Engineer: The target is an Apea-like HEPN domain-containing protein from Pseudomonadota, possibly just one domain of it.
Target sequence: MSRKRPPEERILVLARDQRRKYGARLTFQVQRPEYIGGLENVTLLIDDGALATIEPGRVLSWEGGQRYHIEVVGFPTASDAEEAGMRTAQSLLLTAVSLNFGLRLNYHSHEPPTVFDRTVSTGVSAWGEGFAFWPQEVVLKELTQTLAVPLRDRRLLLSMELFVAAGLESNDRAKFVMAVSALEPLAAQQELGPDVAAVIDDLARRLAGESAISDDLRNSLRGRLLQLKRESIRQALKRLSAVWLPGDQDAWRDLDRAYALRSELLHEGRPNDLDILLSEETRKVSNLLRRIYQQAFEYKLHSPIAT
Starting minibinder: DELIKVELYKKKGDGWVKLGTYYAMSSKLDILLNMIIDAAREFGYKDIRIEVDEENKTVRIYAE

Predicted complex (target, then binder):
């Protein structure tokens, strides 16, 4: 068990500037200690007067993975600290996408980051060791760079959250299904327009007058008819590929194939083609998603994207 | 713009003890150094020496 650090080791975190006394605390988990290690006892300047301190938490051998705590400090109001904590969490998602490792935010809570007044501190230090796939300098540099990226699109953020969570899955089927599911927030099914809606509404009125069909069947058919006011998921994926992967003539085909394969797994328990390697299909869809994120955020990912 | 490591040491006997490791992009290094120096003086350290190791992208601050 670690013990409380001496005051000298916490000099910058404990500095008492009454004008900038608020901070936010959050936790995250990475898939294994060896994927990103050495994030301990470090403080990063993230803005003029604002610091991020990263400490490892307990190794959770029965749950797997490595927990980390991050505190962002140096904010004049609690609202500023909360916003900075959320931005840091969002930047961690893009950092995990960029460095291509599995990540989970807030896995013990569905609450926003904890806001605190650093003039009232009850810190606890934890100690972790392990082999590192990524040196801490690479992770810290990437985090600093992603903090500057405007991460405003809720659909892209949810997509990245699902994508990095797929890296935490232990089997190839689960990884593939979750990776493909990261496309769903991006493939929002749009309304086809008022002219189509008017035609469908007219057909629904004609159906309501059909006496030869039972009430239960009529209601079911009406529900299916009204769904035609919106584009199909395949139409949405085609539009997605045209927007985010322009000039890639294979992108639509690859997205459609990934979605069809996911449907086969969910409904039939196995691929129709038994020669399929789900680990390779996961890599293909993951590369497409990382290209989408790179294009959408105008941010070059650190780890290369294979085609 | 590069990530710069800053190490803070205190005098202990005939040697030095690391108090902390800090990072800033080179464009903001002056801000971080001033924050560290000001905080060290608030805690009572009066003599501050700075060594620059350009080869390792590291700045070492020795306080006593």
């Amino acid at each position: 068990m670690s013990r409380k650090r001496p005051p000298e080791e916490r000099i910058l975190v404990l500095a008492r500037d009454q004008r900038r006394k608020y901070g936010a605390r959050l936790t995250f988990q990475v898939q294994r200690p060896e994927y990103i290690g050495g994030l301990e006892n470090v403080t990063l300047l993230i803005d003029d007067g604002a610091l991020a301190t990263i400490e490892p938490g307990r190794v959770l051998s029965w749950e797997g993975g490595q927990r980390y705590h991050i505190e962002v400090v140096g904010f004049p109001t609690a609202s500023d600290a909360e916003e900075a904590g959320m931005r840091t969490a969002q930047s961690l998602l893009l950092t995990a996408v960029s460095l291509n490792f599995g990540l989970r935010l807030n896995y013990h809570s569905h609450e926003p980051p904890t806001v605190f007044d650093r003039t009232v501190s009850t810190g606890v230090s934890a100690w972790g060791e392990g082999f590192a796939f990524w040196p801490q300098e690479v992770v810290l540099k990437e985090l600093t760079q992603t903090l500057a990226v405007p991460l405003r699109d809720r659909r892209l953020l949810l997509s990245m959250e699902l994508f990095v969570a797929a890296g935490l899955e232990s089997n190839d089927r689960a990884k593939f299904v979750m990776a493909v599911s990261a496309l769903e927030p991006l493939a929002a099914q749009q309304e086809l327009g008022p002219d189509v809606a008017a035609v469908i509404d007219d057909l629904a009125r004609r159906l309501a007058g059909e006496s030869a069909i039972s009430d239960d069947l009529r209601n079911s058919l009406r529900g299916r008819l009204l769904q035609l006011k919106r584009e199909s998921i395949r139409q949405a994926l085609k539009r997605l590929s045209a927007v985010w992967l322009p000039g890639d003539q294979d992108a639509w085909r690859d997205l459609d194939r990934a979605y069809a394969l996911r449907s086969e797994l969910l409904h039939e328990g196995r691929p129709n083609d038994l020669d399929i390697l789900l680990s390779e299909e996961t890599r293909k869809v993951s590369n497409l998603l990382r290209r989408i994120y790179q294009q959408a955020f105008e941010y070059k990912l650190h780890s290369p994207i294979a085609t | 713009d590069e990530l710069i490591k800053v190490e803070l040491y205190k005098k202990k006997g005939d040697g030095w003890v690391k108090l902390g490791t800090y990072y800033a992009m080179s464009s903001k290094l002056d801000i971080l150094l001033n924050m560290i120096i000001d905080a060290a003086r608030e805690f009572g350290y009066k003599d501050i020496r700075i060594e620059v190791d350009e080869e390792n992208k590291t700045v070492r601050i020795y306080a006593e």
What does the site look like?

Analyst: It spans a target strand around Val42 to Leu45, a helix carrying Gln136 to Thr144, and a loop near the N-terminus. The binder's second strand pairs with the target strand, with its first strand and helix contributing side chains. Every structure here, and every gain, loss or tie, is computed rather than measured.

Engineer: With tyrosine in place of Phe43 in the binder's helix, does the mutant hold onto the target as well as before?

Analyst: Yes, about as well, by prediction. Phenylalanine rests against the target's Ile11. Tyrosine also reaches Pro7 and Glu8, to no evident benefit, so the starting design remains the current lead.

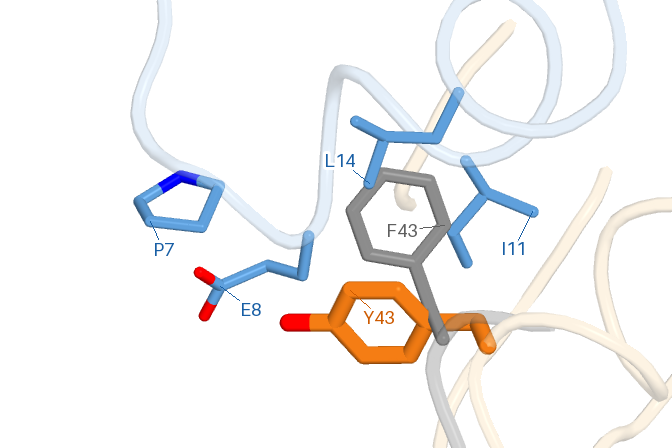
Tyrosine in place of Phe43 near target Pro7, Glu8 and Ile11, with the old side chain gray, the new one orange and target residues blue. Dashes in these pictures mark polar contacts in a single prediction; some don't hold up in repeat predictions, and the text doesn't count them.

Engineer: Does tyrosine in place of Leu3, on the first strand, leave affinity intact?

Analyst: No, predicted affinity drops. Leucine nestles against Glu137, Leu140 and Lys141 of the target helix. The tyrosine mutant cannot be placed reliably, so crowding by the larger ring is only a guess.

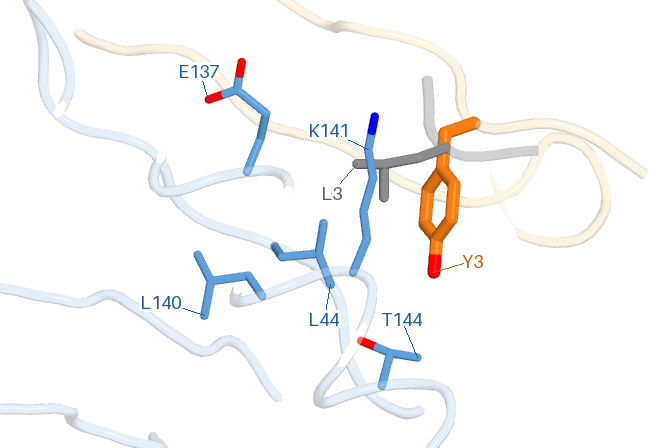
Tyrosine in place of Leu3, with target Glu137, Leu140 and Lys141.

Engineer: What's the verdict on histidine in place of Lys5, on the first strand, together with tryptophan in place of Ala39, in the helix?

Analyst: Unfavourable, with weaker predicted binding. The original residues only graze the target, Lys5 at Glu137 and Ala39 at Leu12. The mutant's placement is uncertain, and neither mutation can be blamed individually.

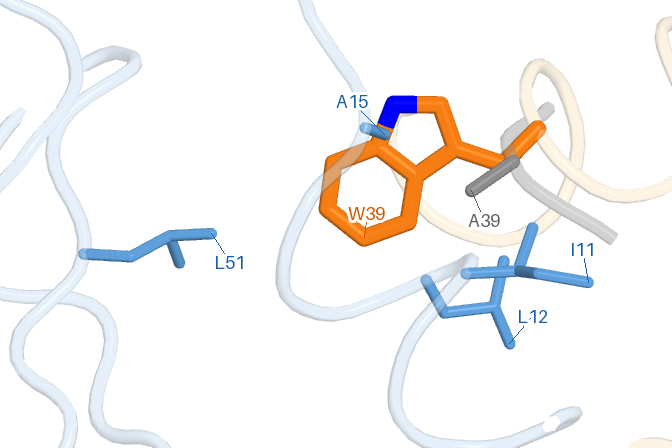
Tryptophan in place of Ala39, with target Ile11, Leu12 and Ala15.

Engineer: With phenylalanine in place of Tyr23, on the second strand, and aspartate in place of Phe43, does the binder hold on as well?

Analyst: Yes, and far better in the prediction, making this the current lead. Phe23 gives up tyrosine's hydrogen bonds to the target's Gln136 and Glu137, but keeps the strand pairing and the nonpolar contacts with Val42, Leu44 and Leu140. Position 43 trades contact with the target's Ile11 for a salt bridge to Arg16.

The target loop also engages differently: its Leu12 now touches binder Leu8 and hydrogen bonds through its backbone to binder Leu19 and Tyr22, while its Glu8 loses a salt bridge to binder Lys10. The credit belongs to the two mutations jointly.

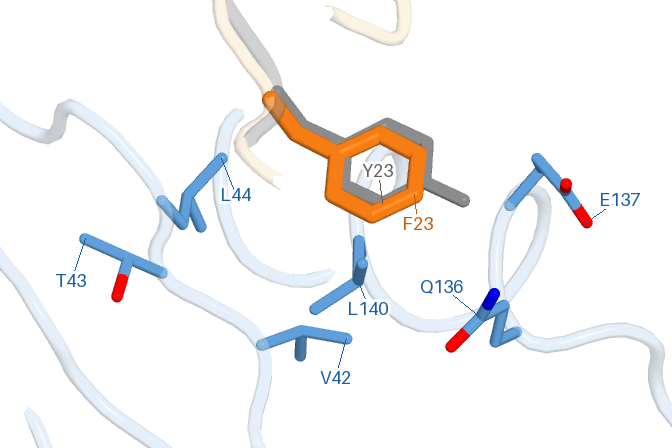
Phenylalanine in place of Tyr23, with target Val42, Leu44, Gln136, Glu137 and Leu140.

Engineer: Is affinity intact with tyrosine in place of Leu8, on the first strand?

Analyst: No, it is predicted to fall. Leucine touches the target's Leu12, whereas tyrosine finds no lasting partner, and both hydrogen bonds to Leu12's backbone disappear. Its polar hydroxyl may suit this greasy spot poorly.

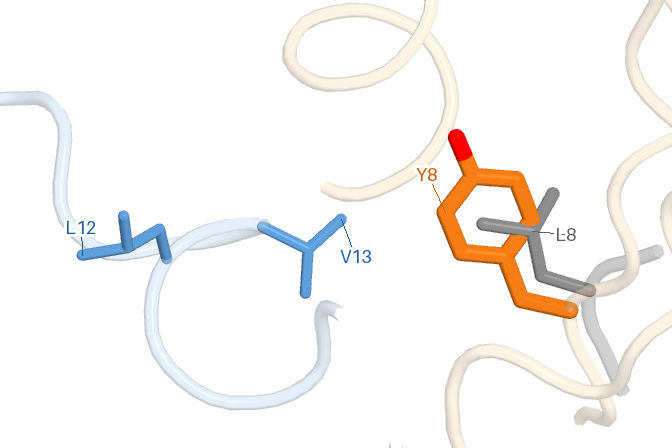
Tyrosine in place of Leu8, with target Leu12 and Val13.

Engineer: How does lysine in place of Tyr22, on the second strand, fare?

Analyst: Very unfavourably, with much weaker modelled binding. Tyrosine lies against the target's Ile11, Leu14 and Thr43. Lysine still hydrogen bonds to Leu12's backbone and touches Leu14 and Thr43, but Ile11 slips away, as does the backbone bond from binder Thr21 to target Thr43. A flexible, charged chain probably fills this largely nonpolar space less well than a ring.

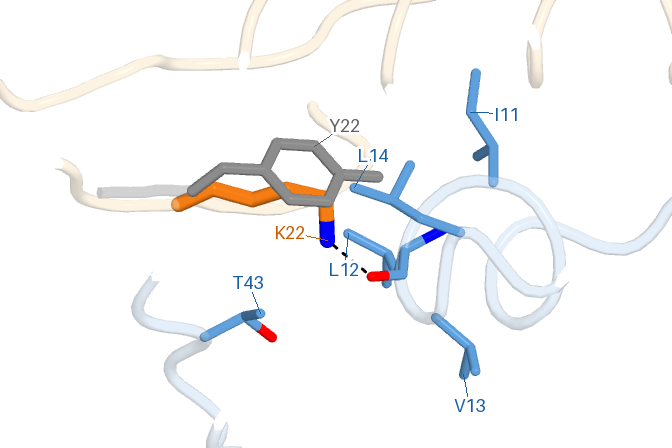
Lysine in place of Tyr22, with target Ile11, Leu12, Leu14 and Thr43.

Engineer: Does the binder keep its hold with threonine in place of Leu3?

Analyst: No, its predicted hold is far weaker. Threonine touches the target's Lys141 and Thr144 but loses Glu137 and Leu140, and binder Phe23 loses target Leu44. Threonine seems too short and polar to complete this nonpolar cluster.

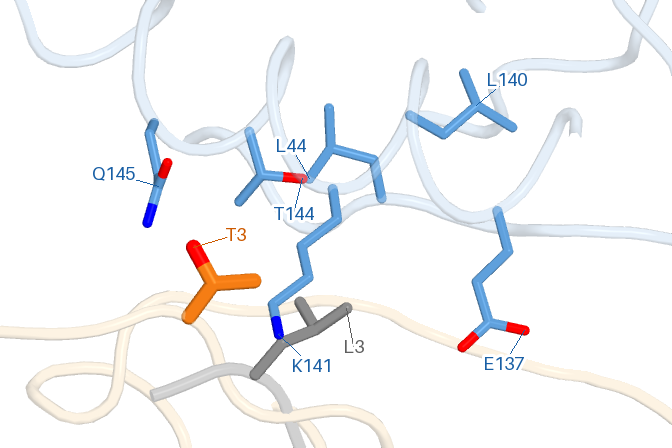
Threonine in place of Leu3, with target Leu140, Lys141 and Thr144.

Engineer: Does affinity survive tyrosine in place of Met25, on the second strand, plus asparagine in place of Lys28, in the following loop?

Analyst: No, computed affinity drops sharply. Tyrosine touches the target's Thr144 as methionine does, but neutral asparagine forfeits lysine's salt bridge to Asp47 and only brushes Leu45. Binder Tyr22 also loses its bond to target Leu12. The missing charge is a plausible cause, though the two mutations can't be separated.

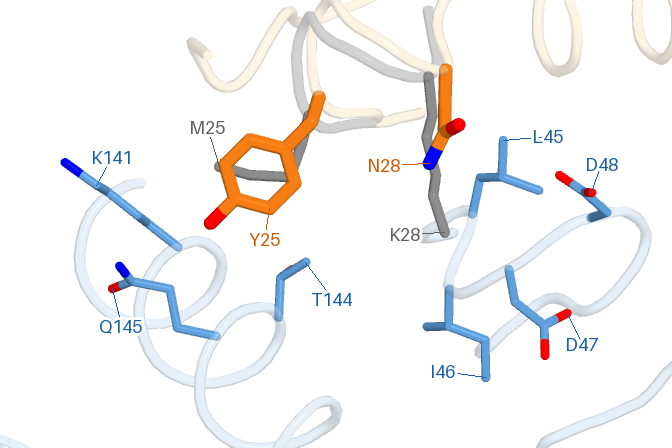
Tyrosine in place of Met25 and asparagine in place of Lys28, with target Leu45, Asp47 and Thr144.

Engineer: What's the verdict on threonine in place of Asp43?

Analyst: Unfavourable: predicted binding weakens. The salt bridge to the target's Arg16 gives way to a glancing touch on Ile11, and the hydrogen bonds to Leu12 vanish too. This suggests that the negative charge helps anchor the target loop.

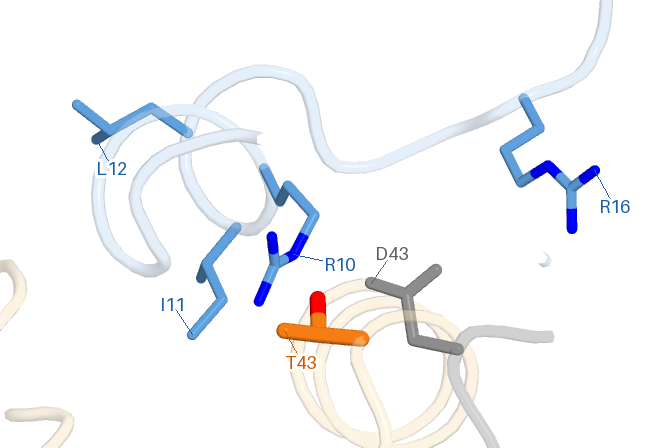
Threonine in place of Asp43, with target Ile11 and Arg16.

Engineer: With asparagine in place of Thr21, on the second strand, is the hold as good?

Analyst: Yes, and even better as modelled, so this becomes the current lead. Both residues make the same backbone hydrogen bond to the target's Thr43, and a salt bridge from binder Lys5 to target Glu137 is lost. The contacts don't explain the gain.

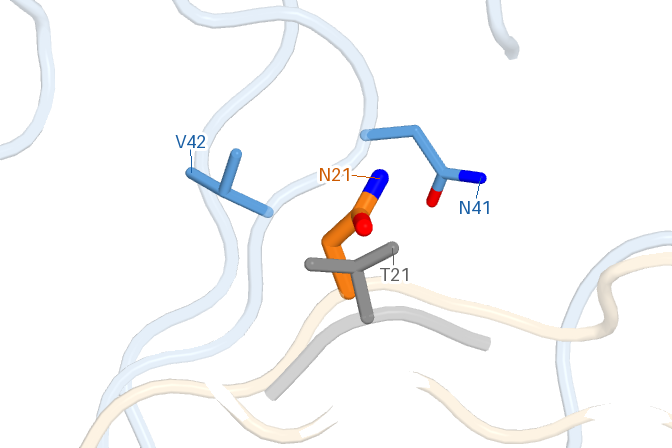
Asparagine in place of Thr21, with target Asn41 and Val42.

Engineer: Does alanine in place of Ile31, in the helix, preserve affinity?

Analyst: No, predicted affinity falls steeply. Isoleucine covers the target's Leu45, which alanine hardly reaches. Binder Leu32 picks up that contact, but Ile36 and Ala39 lose theirs with target Leu14 and Arg16. Nonpolar bulk here probably seats the whole helix.

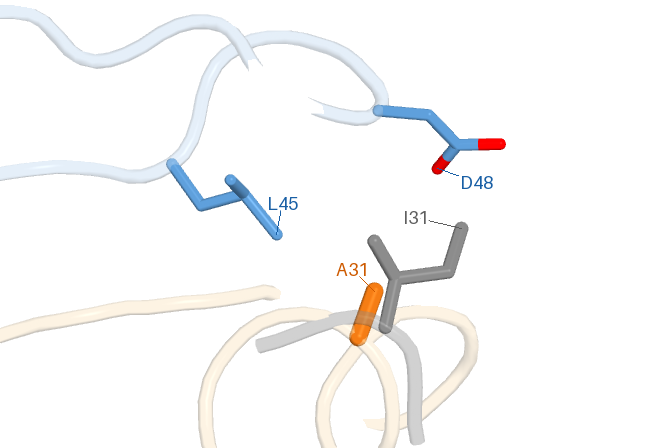
Alanine in place of Ile31, with target Leu45 and Asp48.

Engineer: And the verdict on phenylalanine in place of Leu8?

Analyst: Favourable: predicted binding improves, and this is now the current lead. The ring keeps leucine's contact with the target's Leu12, while binder Leu19 gains target Glu9 and binder Ala39 gains target Leu14. Tyrosine's setback here may therefore reflect its hydroxyl more than its size, although that mutant also lacks Asn21.

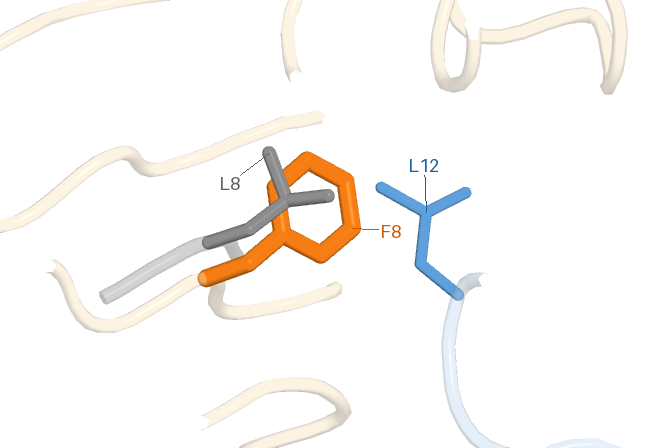
Phenylalanine in place of Leu8, with target Leu12.

Engineer: Does this lead hold on as well with tyrosine in place of Leu3?

Analyst: No, far less well by prediction. Tyrosine reaches the target's Leu44 and keeps Lys141, but abandons Glu137 and Leu140. With smaller threonine also losing those two, leucine's shape appears to be what fits.

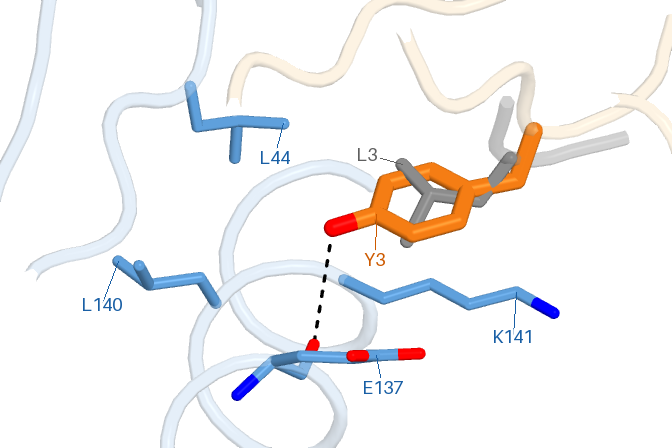
Tyrosine in place of Leu3, with target Leu44, Glu137, Leu140 and Lys141.

Engineer: Does leucine in place of Phe23 leave affinity intact?

Analyst: No, a large drop is predicted. Leucine keeps the strand pairing and the target's Val42 and Leu44, but touches Glu137 instead of Gln136 and Leu140. The binder shifts, and its Leu3 loses target Glu137 and Leu140. An aromatic ring seems necessary to span the target's strand and helix.

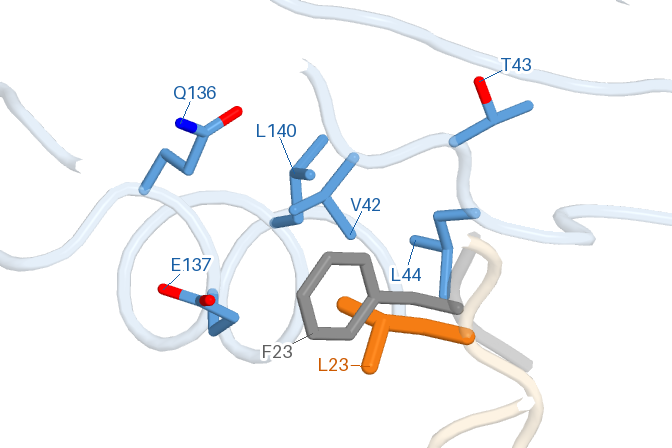
Leucine in place of Phe23, with target Val42, Leu44, Gln136 and Leu140.

Engineer: What's the verdict on histidine in place of Asn21?

Analyst: Unfavourable, with weaker computed binding. The backbone bond to the target's Thr43 persists, but histidine loses the contact that asparagine makes with Val42 in the current lead. Binder Ala39 also loses target Leu14. The bulkier ring may fit this strand edge less well.

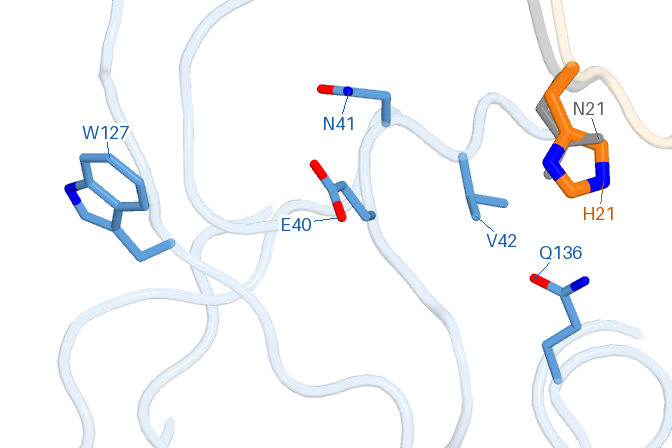
Histidine in place of Asn21, with target Asn41, Val42 and Trp127.

Engineer: Which design is best overall?

Analyst: The one carrying Phe8, Asn21, Phe23 and Asp43. It has a confidently modelled interface and is predicted to bind far better than the starting design.
Final sequence: DELIKVEFYKKKGDGWVKLGNYFAMSSKLDILLNMIIDAAREDGYKDIRIEVDEENKTVRIYAE

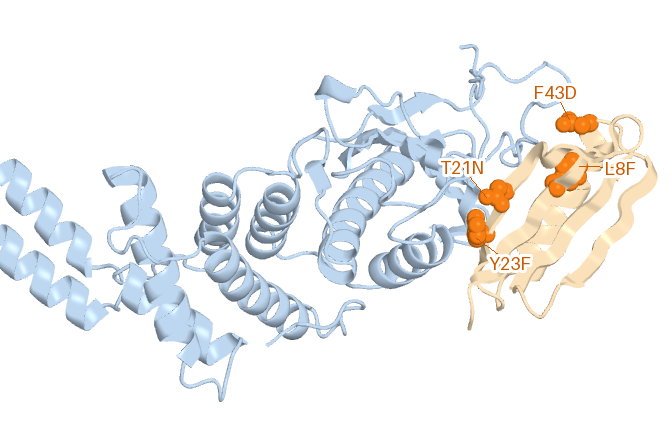
The final complex, with the target pale blue, the binder pale orange and side chains that differ from the start as orange spheres.

Engineer: So what does this target want from a binder?

Analyst: The predictions favor backbone pairing from binder positions 21 and 23 to the target's Thr43 and Leu45, surrounded by well-fitted nonpolar side chains. That means leucine at 3 and phenylalanine at 23 against the target's Leu140, and isoleucine at 31 over its Leu45. Asparagine does best of the residues tried at 21.

Along the target loop, they favor phenylalanine at 8 against Leu12, tyrosine at 22 against Leu14 and bonded to Leu12's backbone, and aspartate at 43 facing Arg16. Lysine at 28, facing the target's Asp47 and Asp48, looks worth keeping, on less direct evidence.

They argue against shrinking the side chains at 3, 23 or 31, and against tyrosine at 3 or 8, histidine at 21, lysine at 22 and threonine at 43.